Q: One valine, on a strand of the target, touches four binder side chains at once. The target is a DeoR-like transcriptional repressor C-terminal sensor domain-containing protein from Rodentibacter pneumotropicus, and the design is a 91-residue minibinder.

Target: MARLCKSHSIPDSACTTKAFIATSGVDKQHGLTCFRFSEAQVKQKAMAKTQKKILIFDHTKLKQIHSAYIGQLDEFDLIVCDRAIPEDFRIPSERIWRK

Starting binder: SFYFFDEKFLRILEVIADLVLEILAEELDDEDFNVILIVEKVEEEKDRYTFKFRVDVGKKILWLTVIITEDGAKIKINDGGKVIEKSLNFN

Folding the sequences together gives this model.
Amino acid sequence: MARLCKSHSIPDSACTTKAFIATSGVDKQHGLTCFRFSEAQVKQKAMAKTQKKILIFDHTKLKQIHSAYIGQLDEFDLIVCDRAIPEDFRIPSERIWRK
Amino acid sequence: SFYFFDEKFLRILEVIADLVLEILAEELDDEDFNVILIVEKVEEEKDRYTFKFRVDVGKKILWLTVIITEDGAKIKINDGGKVIEKSLNFN
């Protein structure tokens, strides 16, 4: 699911301000994944158009990997889950690149 | 009970996301980290919904309460010593 919201503070001709993205898999090494490449493309386009990105998933998606790549966890401003997310998933992009 | 990906839950997130992020940006130093909301409690009453989240910002834990009525939302963030409240009018 990808959902776009318009900010009241941004003119109609501007980009949308928020994207709500669901994922089918969350994995430290492989990032966020879903089942279909067309679905991933829609989500990536929604993310590119927005200033704020909100990721929403339940704990059953943790440590799952599917065929279509969406993006990385650190691209999101807000993450909503029904359980705590493993601490090693919270490594900033800068730390990952230092490896 | 409230399903996590219920349309009503998603609408509530749409309403509060900007305000939650705005409050947290004011309360947190300029650090590059994710904000994680962990849903701890959802209460539905006749004329209101109450949501309680644990907010994980890496270096500390905060508590967020959101009360939604037909007229507006009240948001309360507590860091264990400081409480911030904001309101949003739907009309």
């Amino acid at each position: 699911m990808a959902r776009l919201c318009k900010s009241h503070s941004i003119p109609d001709s501007a980009c949308t301000t928020k994207a709500f993205i669901a994922t089918s898999g969350v994995d430290k090494q492989h990032g966020l994944t879903c089942f279909r490449f067309s679905e991933a493309q829609v989500k990536q386009k929604a993310m590119a158009k927005t200033q704020k990105k909100i990721l929403i998933f339940d704990h059953t998606k943790l440590k799952q990997i599917h065929s279509a790549y969406i993006g990385q966890l650190d691209e999101f401003d807000l993450i909503v889950c029904d359980r705590a997310i493993p601490e090693d998933f919270r490594i900033p992009s800068e730390r990952i690149w230092r490896k | 009970s409230f399903y996590f990906f219920d349309e009503k839950f998603l609408r509530i997130l749409e309403v509060i996301a900007d305000l939650v992020l705005e409050i947290l940006a004011e309360e947190l130093d300029d650090e590059d980290f994710n904000v994680i909301l962990i849903v701890e409690k959802v209460e539905e009453e006749k004329d209101r919904y109450t949501f309680k989240f644990r907010v994980d910002v890496g270096k500390k834990i905060l508590w967020l309460t959101v009360i939604i009525t037909e007229d507006g939302a009240k948001i309360k963030i507590n860091d264990g010593g400081k409480v911030i409240e904001k309101s949003l009018n739907f009309n």

How do they meet?

A: That valine is V80, contacted by binder F4, F9, L13 and L37. The binder's first strand pairs with the target backbone from D77 to C81, and its first helix lies alongside. Every structure and every effect on binding here is a computational judgment from a predicted interface, not a measurement.

Q: What does A17Y do in that helix?

A: It ranks far worse than the start and is dropped. Alanine only grazes target K18, F20 and L78, whereas tyrosine lies against K52, D77 and L78. The binder shifts and its F4 loses target I56, F57 and V80, so the bulk may cost contacts elsewhere in this sequence.

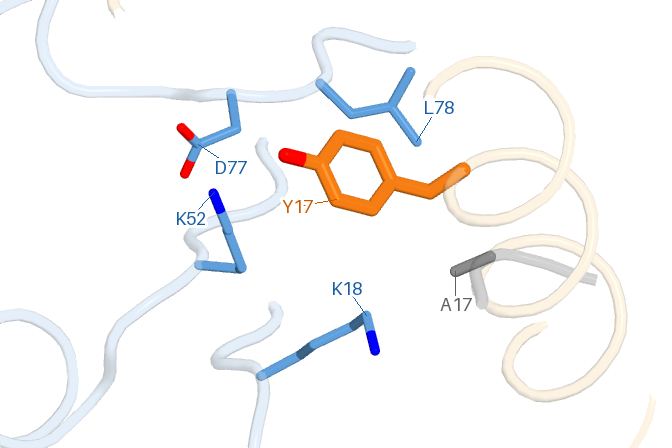
A17Y, old binder overlaid on the new pose, with the old side chain gray, the new orange, and target K18, K52, D77 and L78 blue. Throughout, dashed lines are the polar contacts of just the one model drawn; only those that persist from model to model count as bonds in the text.

Q: And F5Y, in the opening loop?

A: It is a predicted gain and becomes the best design so far. The ring leaves target I56 but stays against F57 and D58, and new hydrogen bonds reach D58's side chain and backbone. The added hydroxyl probably explains the benefit.

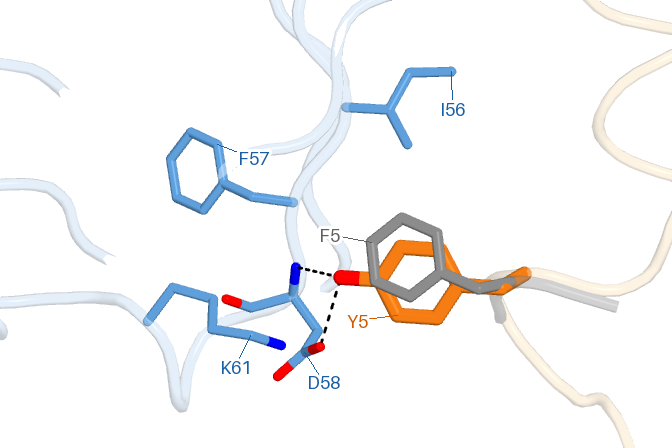
F5Y with target I56, F57, D58 and K61.

Q: What about F4M next door?

A: It ranks about the same and is not kept. Phenylalanine spans target I56 to D58 and V80 to D82, while methionine holds only the latter stretch. A flexible nonpolar chain seems adequate, perhaps helped by new contacts elsewhere.

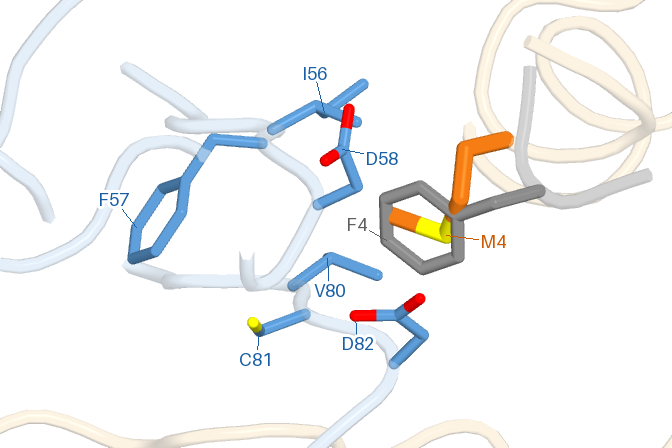
F4M with target I56 to D58 and V80 to D82.

Q: How does F9V fare in the helix?

A: The modelled interface deteriorates. Valine apparently cannot reach target V80 as phenylalanine does, and binder L13 loses V80 too.

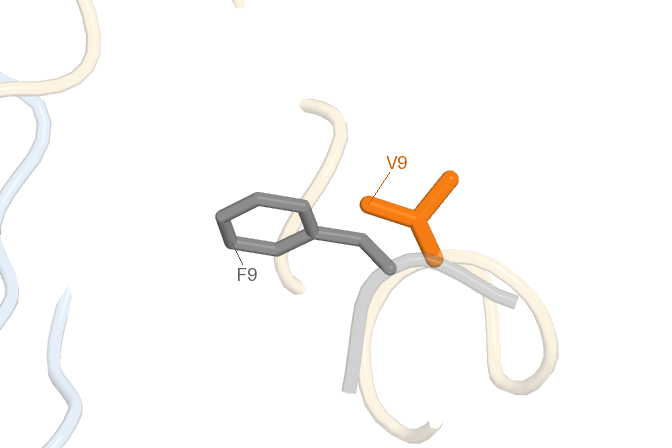
F9V, with the old binder overlaid on the new pose.

Q: And D18Y, farther along?

A: That is a predicted loss. Aspartate forms salt bridges with target K18 and K52, while tyrosine merely brushes K18. These lysines likely favor a negative partner.

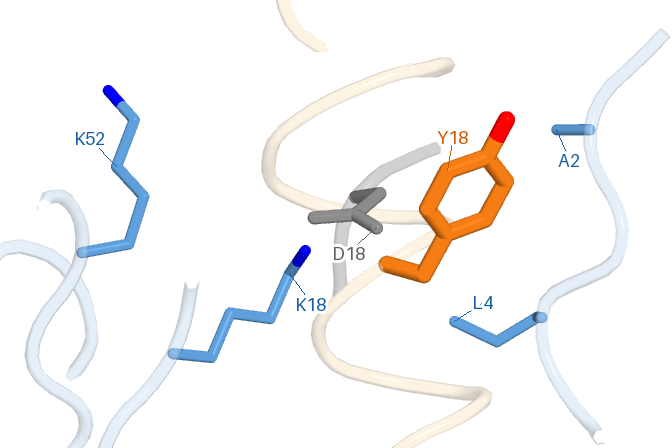
D18Y with target A2, L4, K18 and K52.

Q: What comes of Y5Q+E7I+D32K+L37I?

A: It is a far poorer predicted binder, and the pose shifts. Binder Q5 loses target F57 and D58, I7 loses the salt bridge to R3, and K32 loses a backbone bond to S93 and contact with I96. Binder I37 preserves the strand pairing. No single mutation can be blamed.

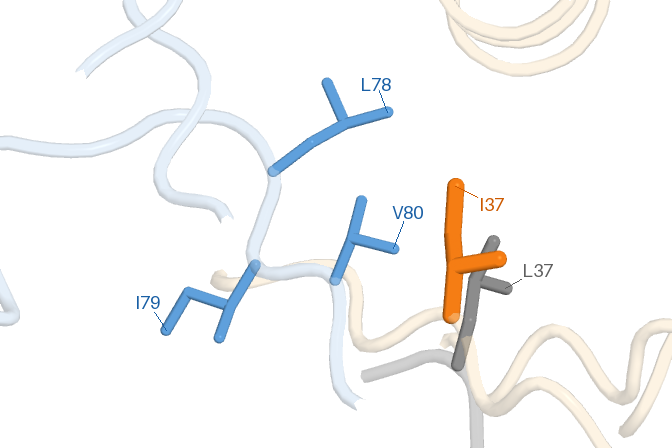
L37I with target L78, I79 and V80.

Q: And Y5F+E31D+I38L+K59A?

A: This round brings a large predicted loss. Binder F5 lacks the hydrogen bonds to target D58, and L38 trades target R83 for I85 as the pose moves. Loop positions 31 and 59 have little or no contact either way. The missing hydroxyl plausibly contributes.

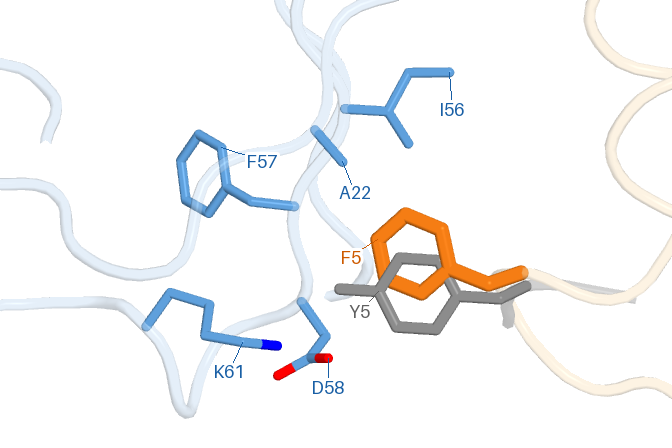
Y5F with target A22, I56, F57, D58 and K61.

Q: What does A17Y do with Y5 in place?

A: It again ranks far worse. Alanine's light contacts give way to a complex that cannot be modelled reliably, so contacts offer no explanation.

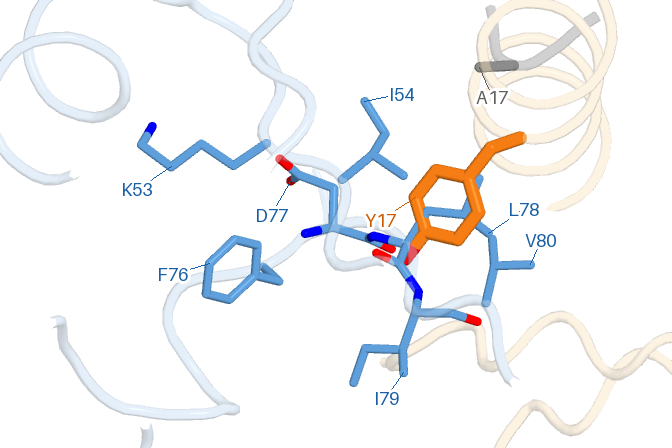
A17Y laid onto the earlier design's pose, with target K53, I54 and F76 to V80.

Q: How about F4Y?

A: It is predicted to be harmful. Tyrosine retains only target I56 and D58, the binder shifts, and its Y5 loses the bonds to D58. A hydroxyl may fit poorly in this largely nonpolar spot.

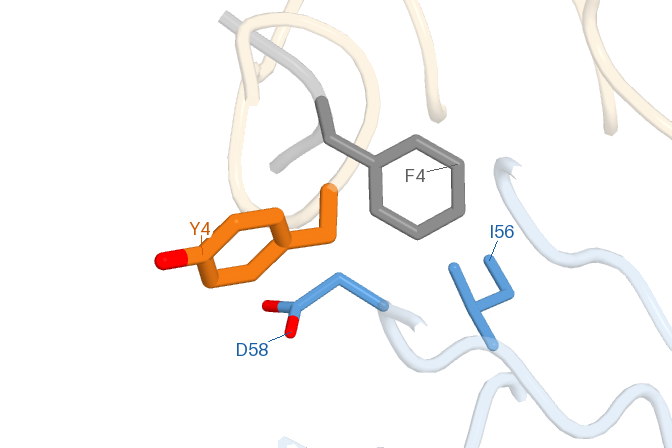
F4Y with target I56 and D58, old binder overlaid on the new pose.

Q: And F4E?

A: The modelled interface deteriorates sharply. Glutamate keeps none of the ring's contacts, and binder Y5 again loses its hydrogen bonds. A negative charge probably suits neither the target's hydrophobic I56 and V80 nor its acidic D58 and D82.

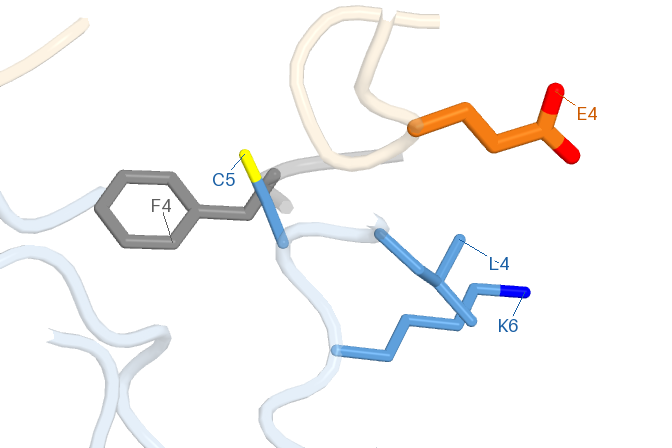
F4E with target L4, C5 and K6, old binder overlaid on the new pose.

Q: What does V35G do in the pairing strand?

A: It ranks worse. Backbone pairing survives, but glycine has no side chain to rest on target L78. Its flexibility may also loosen the strand.

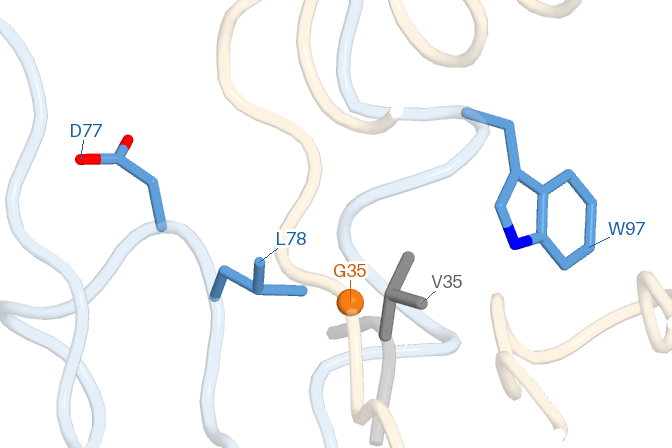
V35G with target D77, L78 and W97.

Q: And F33Y+I36L+L37Y+V39I, in and just before that strand?

A: It is a poorer predicted binder, docked differently. Binder positions 37 and 39 lose their backbone bonds to target I79 and C81, landing on F20 and C5 respectively. Position 36 leaves target I79, I85 and R90, and position 33 meets K49. Which mutation drives the move is unclear.

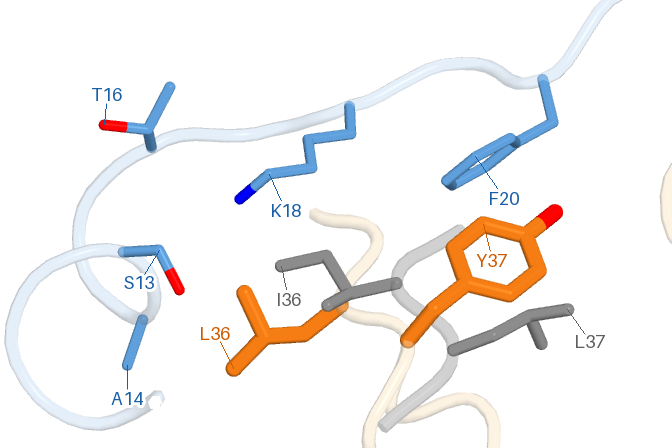
L37Y and I36L with target S13, A14, T16, K18 and F20, old binder overlaid on the new pose.

Q: What about V35I?

A: It is predicted to be harmless, but no better, so valine stays. Both touch target L78 and pair with I79, as expected of similar branched, strand-friendly residues.

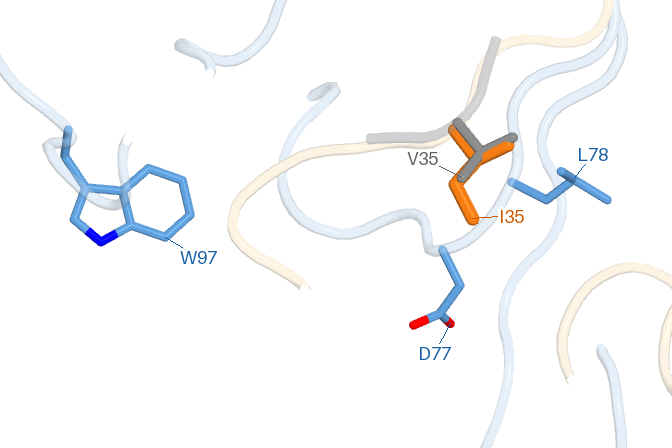
V35I with target D77, L78 and W97.

Q: And L37N?

A: It is a predicted loss. Leucine covers target L78 and V80 and pairs with I79 and C81, whereas asparagine holds no lasting contact and the binder docks another way. The pairing may depend on a hydrophobic side chain that fits here.

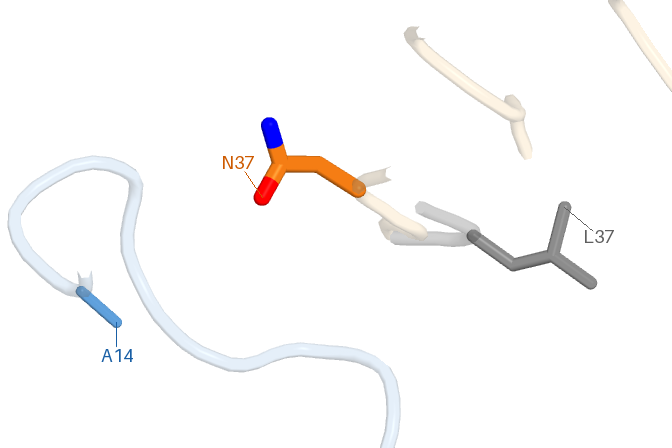
L37N with target A14, old binder overlaid on the new pose.

Q: How does F4L+A25E+D30S+V35Q fare?

A: It ranks far worse. Binder L4 keeps only target I56 and D58, and Q35 loses L78. In the helix, E25 swaps target W97 for a salt bridge to K52, while loop position 30 stays out of contact. Lost nonpolar packing may outweigh the new bridge, though the mutations cannot be separated.

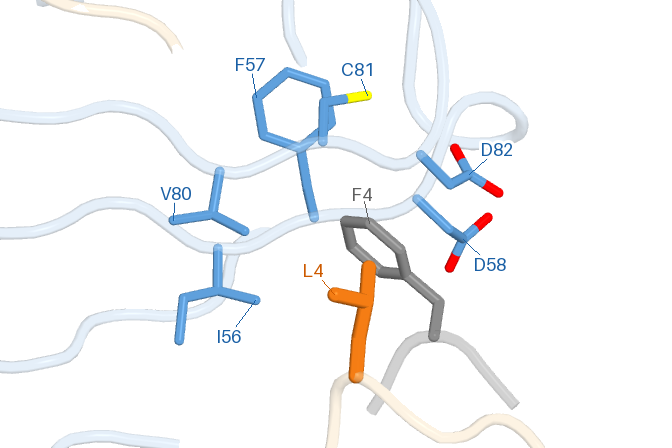
F4L with target I56 to D58 and V80 to D82.

Q: And F33V alone?

A: The ranking hardly moves, so the best design so far still carries only F5Y. This loop phenylalanine just skims target P92, S93 and W97, so valine's lack of contact probably costs little.

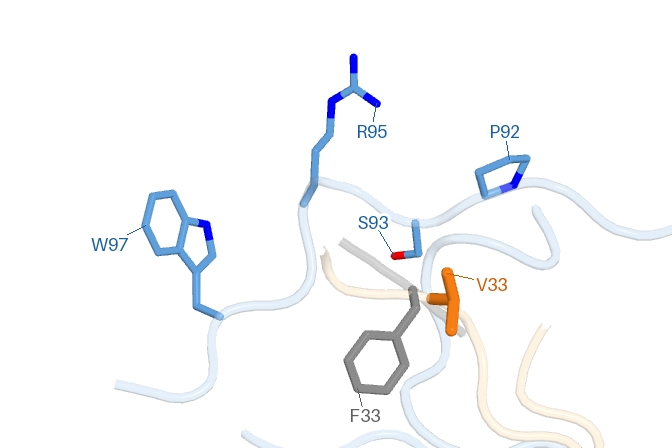
F33V with target P92, S93, R95 and W97.

Q: What about F4M+A17Y+N34Q+I38T?

A: The modelled interface improves, and all four are carried forward. Binder M4 sits against target I56 and V80 to D82, and Y17 against K52 and L78. Binder Q34 keeps the hydrogen bond to target F76's backbone and adds bonds to L73 and R90, while T38 adds target I85 to R83 and A84. The pose shifts, bringing binder S1 to target D82 and moving Y5 from target F57 and D58 onto I56.

Alone, A17Y is a large predicted loss and F4M is neutral, so context evidently matters. The shifted pose may accommodate the tyrosine, but no one mutation earns the credit.

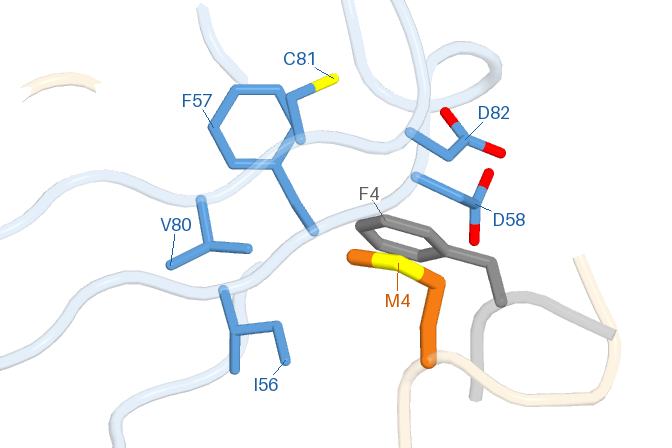
F4M with target I56 to D58 and V80 to D82.

Q: From there, what does M4V+L10G+F33Y+D56N do?

A: It is predicted to be harmful. Binder V4 loses methionine's packing, G10 gives up its hold on target L4 and F20, and N56, in the second strand, loses the salt bridge to target R90. Position 33 stays marginal. Any of these losses could matter.

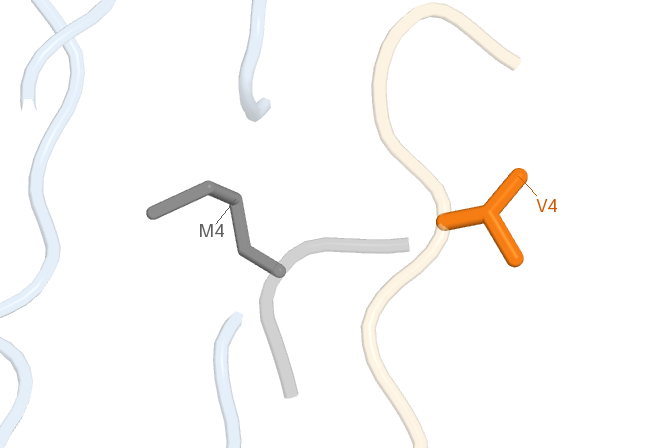
M4V, with the old binder overlaid on the new pose.

Q: And L10M, in the helix?

A: It ranks about level and is not adopted. Methionine keeps target F20 but loses target L4, suggesting that the latter contact is dispensable.

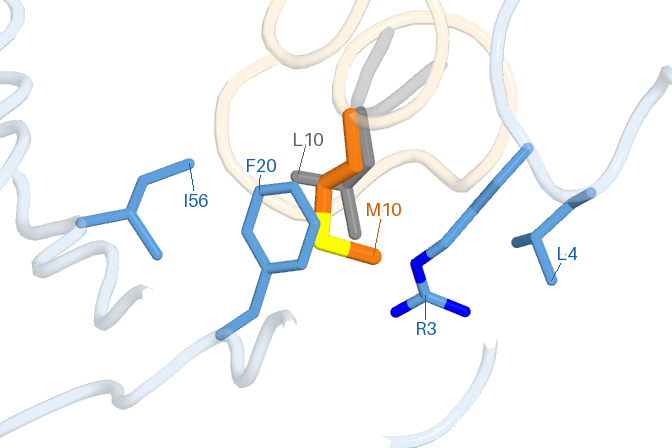
L10M with target R3, L4, F20 and I56.

Q: Which design is best overall?

A: The one carrying F4M+F5Y+A17Y+N34Q+I38T, which ranks far better than the start and has a confidently predicted interface.

Final binder: SFYMYDEKFLRILEVIYDLVLEILAEELDDEDFQVILTVEKVEEEKDRYTFKFRVDVGKKILWLTVIITEDGAKIKINDGGKVIEKSLNFN

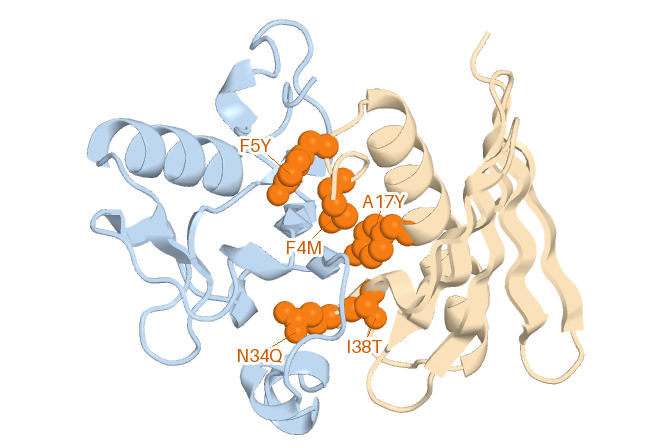
The final complex, with the target pale blue, the binder pale orange and side chains that differ from the start as orange spheres.

Q: What does this target want from a binder?

A: The predictions favor a strand, binder 35 to 39, paired with target D77, I79 and C81, with valine or isoleucine at 35 and leucine at 37 covering target L78 and V80. They favor phenylalanine or methionine at binder 4, reaching target V80 to D82, and aspartate at 18, facing target K18. Tyrosine at 5 is the only isolated predicted gain, although its bonds to target D58 are absent from the final pose. Binder Q34, T38 and D56 extend the interface, with their separate worth untested.

The predictions disfavor glutamate or tyrosine at binder 4, shrinking F9 or V35, and asparagine at 37. Tyrosine at 17 fares well only in combination with the mutations at 4, 34 and 38.